# Mutating a helical minibinder against shikimate kinase

The surface this binder covers on a Gemmatimonadota shikimate kinase has two main parts: a helical patch of hydrophobic side chains edged with glutamates, and a loop where leucines and a methionine lie between charged residues. The binder is a three-helix protein of 64 residues. All structures and binding outcomes here are computed, and none is measured in a laboratory.

Target sequence: MVKRHIVLIGLPGSGKTTVGRLVAERLGTGFVDVDAIIERREGRPITMIFAEKGEAAFREMERKEMETALAGEPAVIGPGGGWAAQPGAIDEAKGRALVVYLRTRPETAAQRAAPEEGTRPLLMGEDPVGRMRQLQKERESFYRTAHAEVDADQKSTPQVVSEVIRLAQSSAGW

Starting binder: SSMEELYRTFRLLERMFERKFGGSRRERDFRRLRRRFERARRSGDTEEAEEVLRDVFFLIYYPQ

Folding the sequences together gives this model.
């Protein structure tokens, strides 16, 4: 079986970056962080790029980077956070990658979404859990079109990594 | 990033938010983020200002 990319999707705080790096390490391949690539190329944080270029242009930048990644050597890919919710994006990727949804409860995701510490929730006003719950409600129909779901909430990071590896070996040629 | 760049970015995100979500129930969340940003700017806390920008980006790009 020819190796295919592994694309990880899920809420902010689902562990996509941490799990993705560890899976890539275990598989002996690279981890492609789409938003980090955009930041490195532009020399600025994505918040500034987004503010200056606007939403449509930023979505197109993320789309182009995903296409570049999917056209390259098989890797573990962490797409930008808005990519999975763009109509048709997951379905198009499924022809060229194994798409894995890292499922978390909004409570856990809100706590993990702290950008620097991992133990403090990302503050999105006074109700970060409510915000994350609403985001999950809006995104779940897209996320469920993935090939597979992994419960990233009740499993430890090593357990989640092992499960993604098992999927990569059984379904993506690794 | 200087506080000047962070403030300029906030003003751009503010206009974007108002265009996309003005008059919606999300305005309350944005007003809280604006107050956080204003406090960070007054105190010179660039790290908190950057966090606010990330939260505003999240509010806009991940619609709820």
């Amino acid at each position: 079986m020819v190796k295919r990319h592994i694309v990880l999707i899920g809420l902010p705080g689902s562990g996509k970056t941490t799990v993705g790096r560890l899976v890539a390490e275990r598989l002996g391949t690279g981890f492609v962080d789409v938003d980090a690539i955009i930041e490195r190329r532009e020399g600025r944080p994505i918040t500034m790029i987004f503010a200056e270029k606007g939403e449509a242009a930023f979505r197109e930048m993320e789309r182009k980077e995903m296409e570049t990644a999917l056209a390259g050597e098989p890797a573990v890919i962490g797409p930008g956070g808005g990519w999975a919710a763009q109509p048709g994006a997951i379905d198009e990727a499924k022809g060229r990658a194994l798409v894995v949804y890292l499922r978390t409860r909004p409570e856990t995701a809100a706590q993990r979404a702290a950008p620097e510490e991992g133990t403090r929730p990302l503050l999105m006003g006074e109700d970060p859990v409510g915000r994350m719950r609403q985001l999950q409600k809006e995104r779940e129909s897209f996320y469920r079109t993935a090939h597979a779901e992994v419960d990233a909430d009740q499993k430890s990071t090593p357990q989640v990594v092992s499960e993604v590896i098992r999927l990569a070996q059984s379904s993506a040629g690794w | 990033s200087s506080m000047e760049e962070l403030y300029r970015t906030f003003r751009l995100l503010e206009r974007m938010f108002e265009r996309k979500f003005g008059g919606s129930r999300r305005e309350r969340d944005f007003r809280r983020l604006r107050r956080r940003f204003e406090r960070a700017r007054r105190s010179g806390d660039t790290e908190e200002a950057e966090e606010v920008l990330r939260d505003v980006f999240f509010l806009i790009y991940y619609p709820q």

At the start, binder helix 1 lies along target residues Met48 to Glu55, and helix 2 faces target Leu123, Glu126 and Arg131. Helix 3 sets a row of aromatic side chains across both regions. Each step mutates the incumbent, the best design so far, and is judged against it.

## Step 1: T9V and R54S

With T9V and R54S, the design is far less likely to bind, by the model. In the incumbent, binder Thr9 rests on target Met48, and binder Arg54 grazes target Thr47. The variant has no reliable placement on the target, so contacts cannot tell us which mutation does the harm.

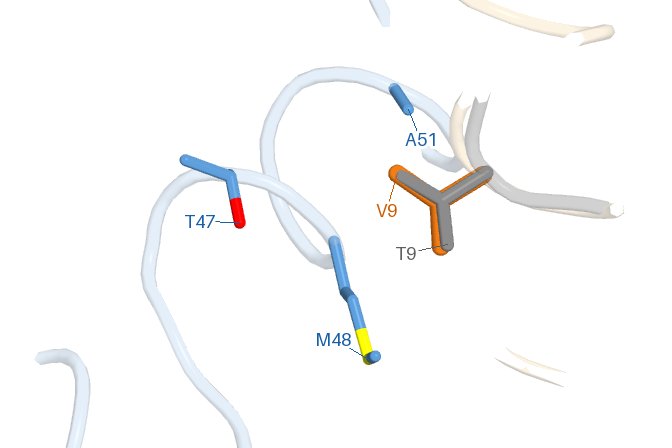
T9V overlaid on the incumbent's pose, with the old side chain gray, the new one orange, and target Thr47, Met48 and Ala51 blue. The close-ups each come from a single predicted structure, whose polar contacts are dashed; the text follows the consensus of the predictions, so the two can differ.

## Step 2: F57Y and I60V

The model finds binding far less likely with F57Y and I60V, and cannot settle on a pose. Binder Phe57 normally sits among target Ile46, Thr47, Phe50 and Phe58, with binder Ile60 also against Phe50. Burying a hydroxyl there could be costly, as could shortening the isoleucine.

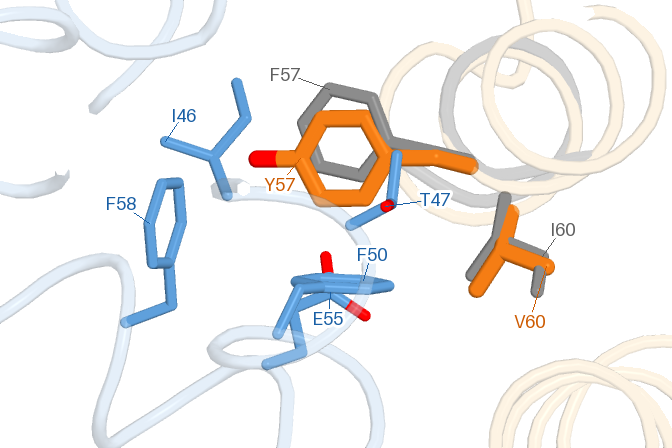
F57Y and I60V on the incumbent's pose, near target Ile46, Thr47, Phe50 and Phe58.

## Step 3: T9K and L13W

T9K and L13W, both in helix 1, make predicted binding far less likely. Binder Leu13 fits against target Phe50 and Ala51, a turn along from Thr9. The larger side chains may crowd this face, though there is no trustworthy complex to inspect. The starting design remains the incumbent.

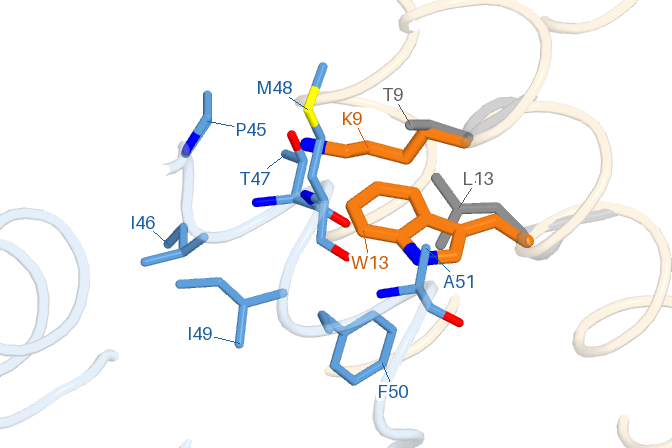
T9K and L13W superposed on the incumbent, beside target Met48, Phe50 and Ala51.

## Step 4: R54Y

The R54Y variant is more likely to bind, by the model, and becomes the incumbent. Where the arginine on helix 3 only brushes target Thr47, tyrosine packs against both Thr47 and Arg120. The ring probably offers a better packing surface, and it removes a positive charge near that target arginine.

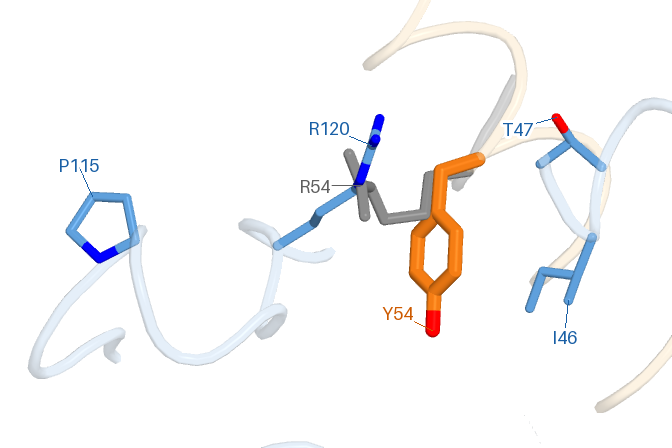
R54Y with target Ile46, Thr47, Pro115 and Arg120.

## Step 5: I60H and Q64D

I60H with Q64D is predicted to be less likely to bind, and is dropped. The histidine still meets target Phe50, but is more polar than isoleucine. At the binder's C terminus, Gln64 hydrogen-bonds to target Arg131 and lies against Gln134, whereas aspartate just reaches target Glu138. Binder Tyr61 also loses contact with target Glu55. Either mutation could be responsible.

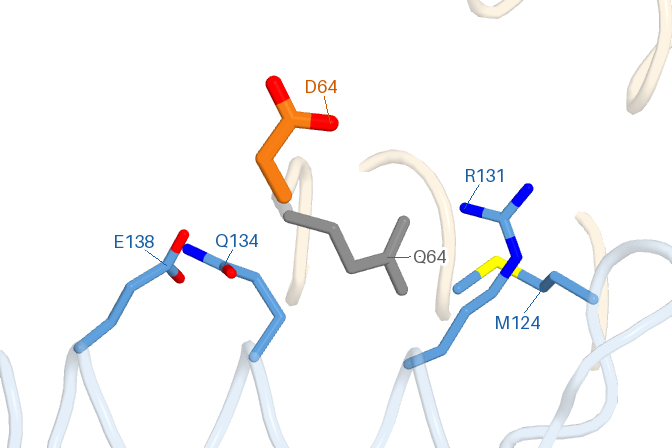
Q64D near target Arg131, Gln134 and Glu138.

## Step 6: M16Q

M16Q alone leaves the design far less likely to bind in the model, with no dependable pose. Binder Met16 covers target Phe50, Ala51 and Gly54. Glutamine is about as long, so the likely problem is a polar amide on a nonpolar surface. Methionine stays.

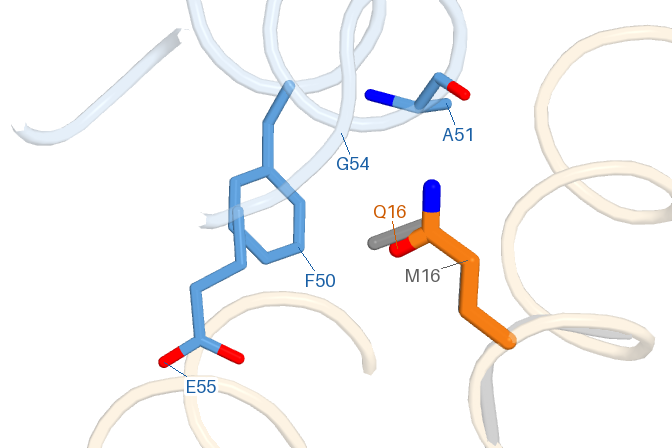
M16Q laid onto the incumbent's pose, by target Phe50, Ala51 and Gly54.

## Step 7: D29P

After D29P, binding is computed to be far less likely, and the mutation is discarded. Binder Asp29 forms a salt bridge with target Arg131. Proline removes the charge and probably distorts helix 2, and either effect could explain why no convincing complex emerges.

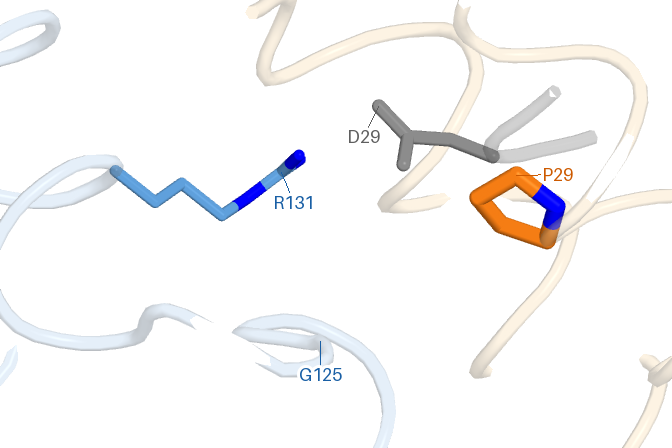
D29P with target Gly125 and Arg131.

## Step 8: S1F and R32F

S1F and R32F give a design far more likely to bind, by the model, and both are carried forward. Binder Phe1 packs against target Pro45 and Met48, which serine hardly reaches. Binder Phe32 gives up the arginine's salt bridge to target Glu126 and lies over Gly125 and Glu126. Nearby, binder Arg26 gains packing with target Arg131, and binder Asp29 with Gly125. The added packing seems to outweigh the lost ion pair, although this step cannot divide the credit.

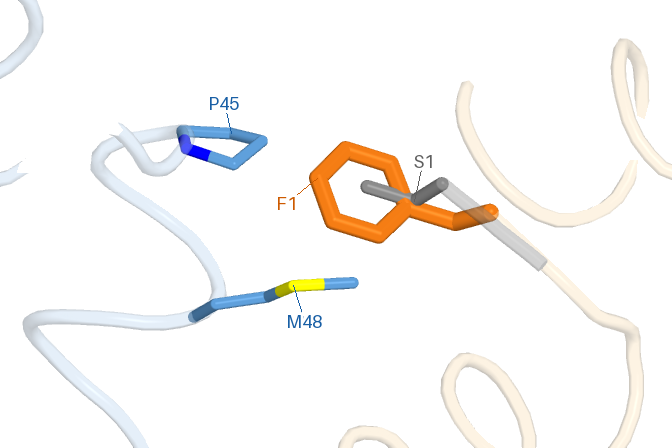
S1F beside target Pro45 and Met48.

## Step 9: R26Y and F58L

The model rates R26Y with F58L more likely to bind, making this the incumbent. Binder Tyr26 keeps the contact with target Arg131 without the like charge, though binder Arg25 now comes close to that arginine. Binder Leu58 retains target Met124 but loses the phenylalanine's contact with Leu122, and binder Tyr62 gains a backbone hydrogen bond to target Arg139. Charge relief may contribute, but neither mutation is tested alone.

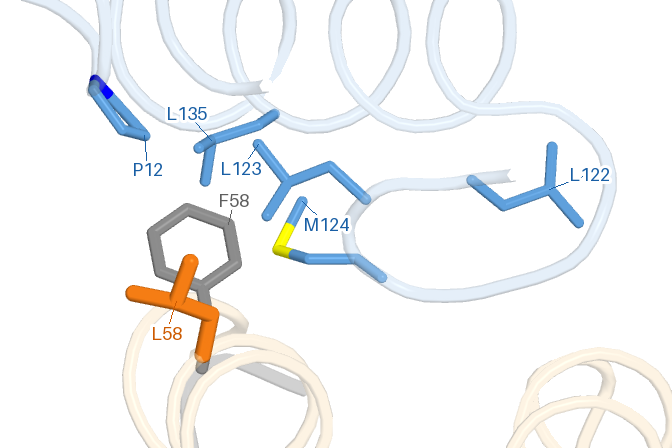
F58L among target Pro12, Leu122 and Met124.

## Step 10: F57M

F57M is far less likely to bind, according to the model, so phenylalanine stays. Methionine touches the same target residues, Ile46, Thr47, Phe50 and Phe58, and the contacts therefore do not explain the drop. Perhaps this site needs the shape and rigidity of a plain phenyl ring.

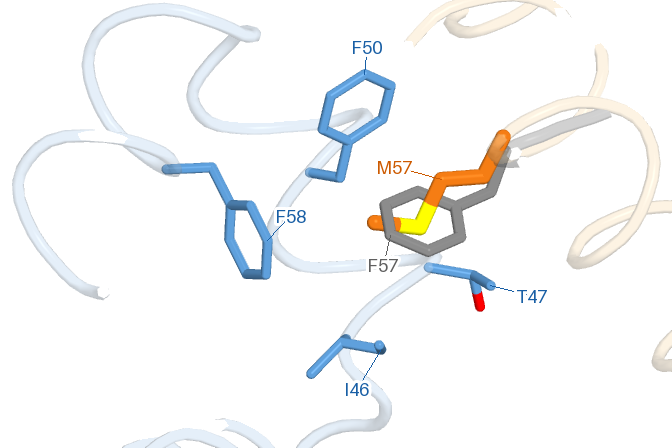
F57M with target Ile46, Thr47, Phe50 and Phe58.

## Step 11: Y62V

Y62V makes predicted binding less likely and is not kept. Valine preserves the contact with target Leu135 and the backbone hydrogen bond to Arg139, but loses target Pro12 and Gly81. It appears too short to span the gap that tyrosine fills.

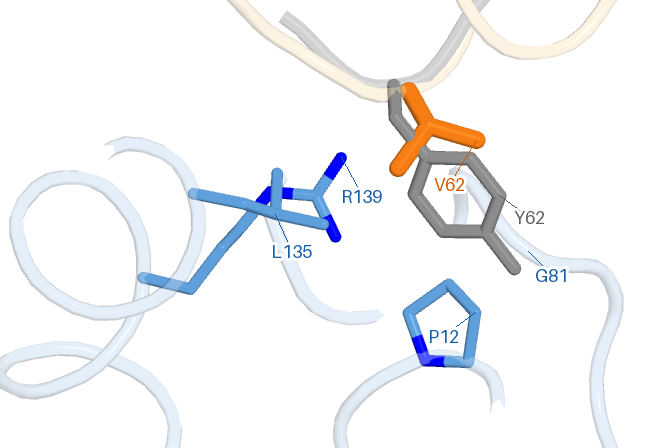
Y62V among target Pro12, Gly81, Leu135 and Arg139.

## Step 12: E51D and L58M

With E51D and L58M the design is more likely to bind, by the model, and takes over as incumbent. Binder Asp51 keeps glutamate's packing and backbone hydrogen bond with target Arg120 and adds a salt bridge. Binder Met58 reaches target Pro12 and Leu122 as well as Met124. Binder Tyr54 also gains target Ala114 and Pro115, while binder Arg36 hydrogen-bonds to the backbone of target Leu123. Together the mutations seem to seat the binder more snugly on the loop.

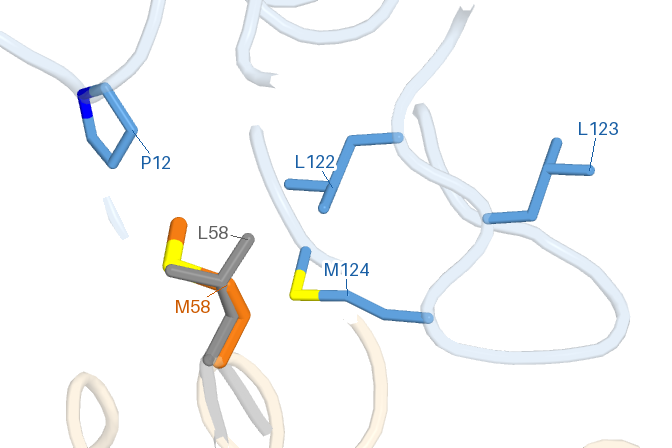
L58M with target Pro12, Leu122, Leu123 and Met124.

## Step 13: M16L and F57P

Combining M16L and F57P makes binding far less likely in the model, and neither is retained. Both original side chains bear on target Phe50, and the variant cannot be placed with confidence. Losing the ring and putting proline in helix 3 is the obvious suspect, but leucine may also fit poorly.

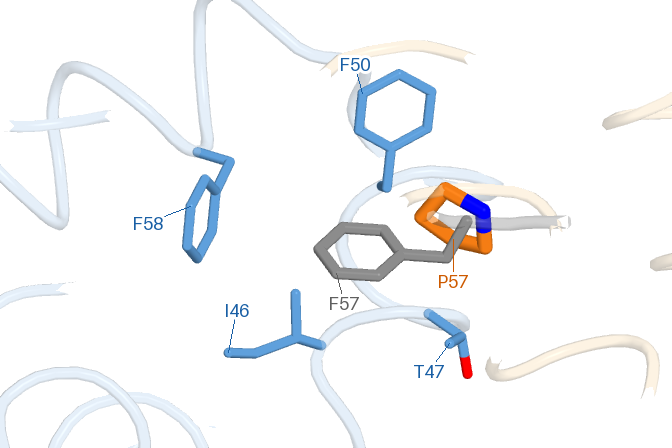
F57P overlaid on the incumbent's pose, near target Ile46, Thr47, Phe50 and Phe58.

## Step 14: M58Q and P63A

The M58Q and P63A variant is predicted to be far less likely to bind, and the incumbent stands. Binder Gln58 keeps target Leu122 and hydrogen-bonds to the Leu123 backbone, but lets go of Pro12 and Met124. Binder Ala63 loses proline's faint contact with target Glu138. The hydrogen bond may not repay the lost hydrophobic packing, and removing proline could loosen the binder's tail.

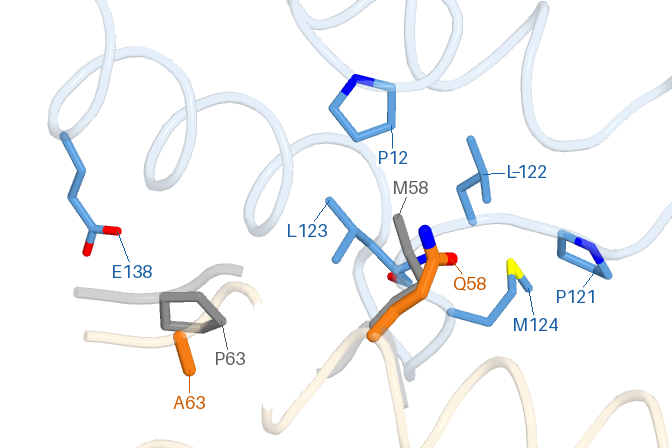
M58Q and P63A with target Pro12, Leu122, Leu123, Met124 and Glu138.

## Step 15: D51E and L59Y

By the model, D51E with L59Y is far less likely to bind, so both are set aside. Binder Glu51 still touches target Arg120, but without the salt bridge or backbone hydrogen bond. Binder Leu59 only skims target Met124, whereas tyrosine reaches target Arg131, which loses its contact with binder Tyr26. Competition between the tyrosines may add to the losses at Arg120.

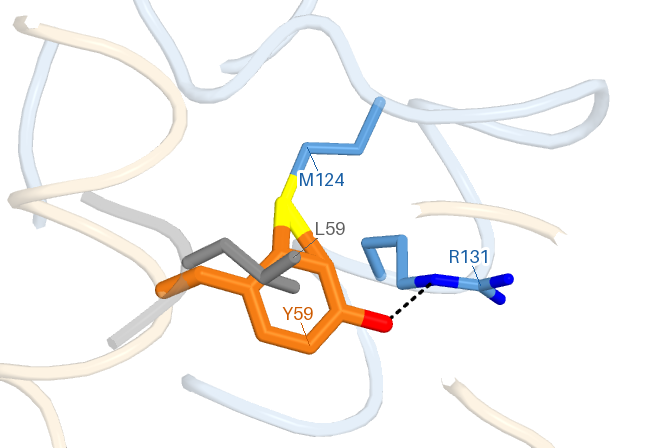
L59Y near target Met124 and Arg131.

## Step 16: F32R

The reversion F32R makes modelled binding far less likely, and binder Phe32 stays. Arginine regains its salt bridge with target Glu126 but leaves Gly125. Meanwhile binder Arg35 loses its own bridge to Glu126, and binder Arg36 its hydrogen bond to target Leu123. This isolates position 32 as important, plausibly because a ring covers the loop while neighbouring arginines supply the charge.

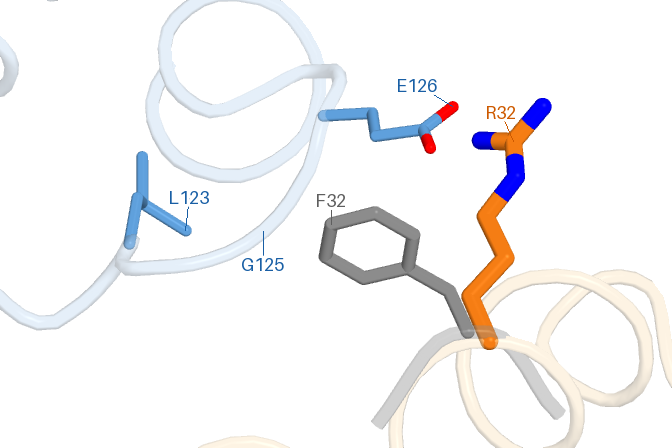
F32R beside target Leu123, Gly125 and Glu126.

## Step 17: L12F

L12F yields a design far less likely to bind, by the model, and is rejected. Binder Leu12 lies against target Ala51 and Glu52. A phenyl ring may be too bulky there, though the variant gives no credible pose in which to check.

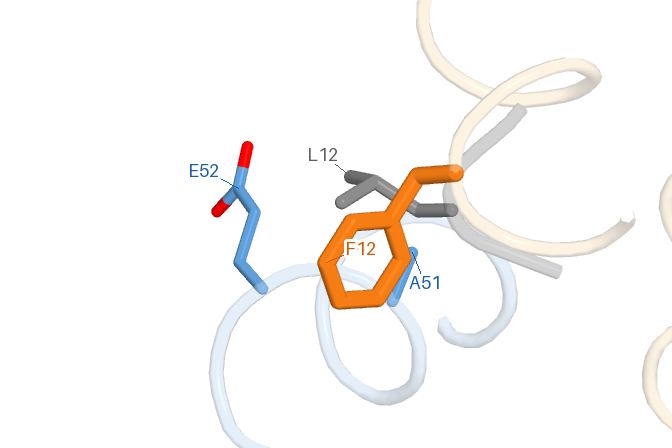
L12F superposed on the incumbent, with target Ala51 and Glu52.

## The resulting design

The best design is the one from step 12, carrying S1F, R26Y, R32F, E51D, R54Y and F58M. By the model, it is far more likely to bind than the start, and its interface is predicted with confidence.

Final binder: FSMEELYRTFRLLERMFERKFGGSRYERDFRFLRRRFERARRSGDTEEAEDVLYDVFMLIYYPQ

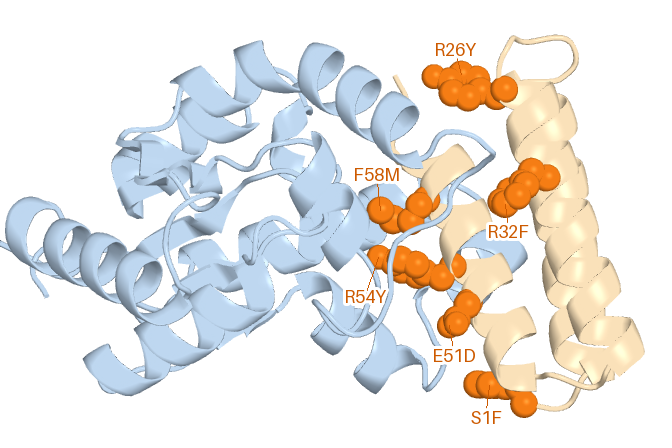
The final complex, with the target pale blue, the binder pale orange, and side chains that differ from the start as orange spheres.

## What this target wants from a binder

Around target Phe50, the predictions favor closely fitted nonpolar side chains. Binder Phe57 and Met16, with Leu12 alongside, are the clearest cases, since a single substitution at each is very costly. Binder Leu13, Ile60 and Tyr61 complete this patch, with Tyr61 hydrogen-bonding to target Glu62, but none is tested alone.

Along the target's Arg120 to Glu126 loop and near its Pro12, the predictions favor aromatic rings at binder positions 32, 54 and 62. Paired mutations give less direct support for a flexible hydrophobe at binder position 58, aspartate at 51 facing target Arg120, and aromatics at binder positions 1 and 26.

They argue against polar groups on the hydrophobic contacts, extra bulk on the binding face of helix 1, proline within the helices, and trading the packing of binder Phe32 for a salt bridge.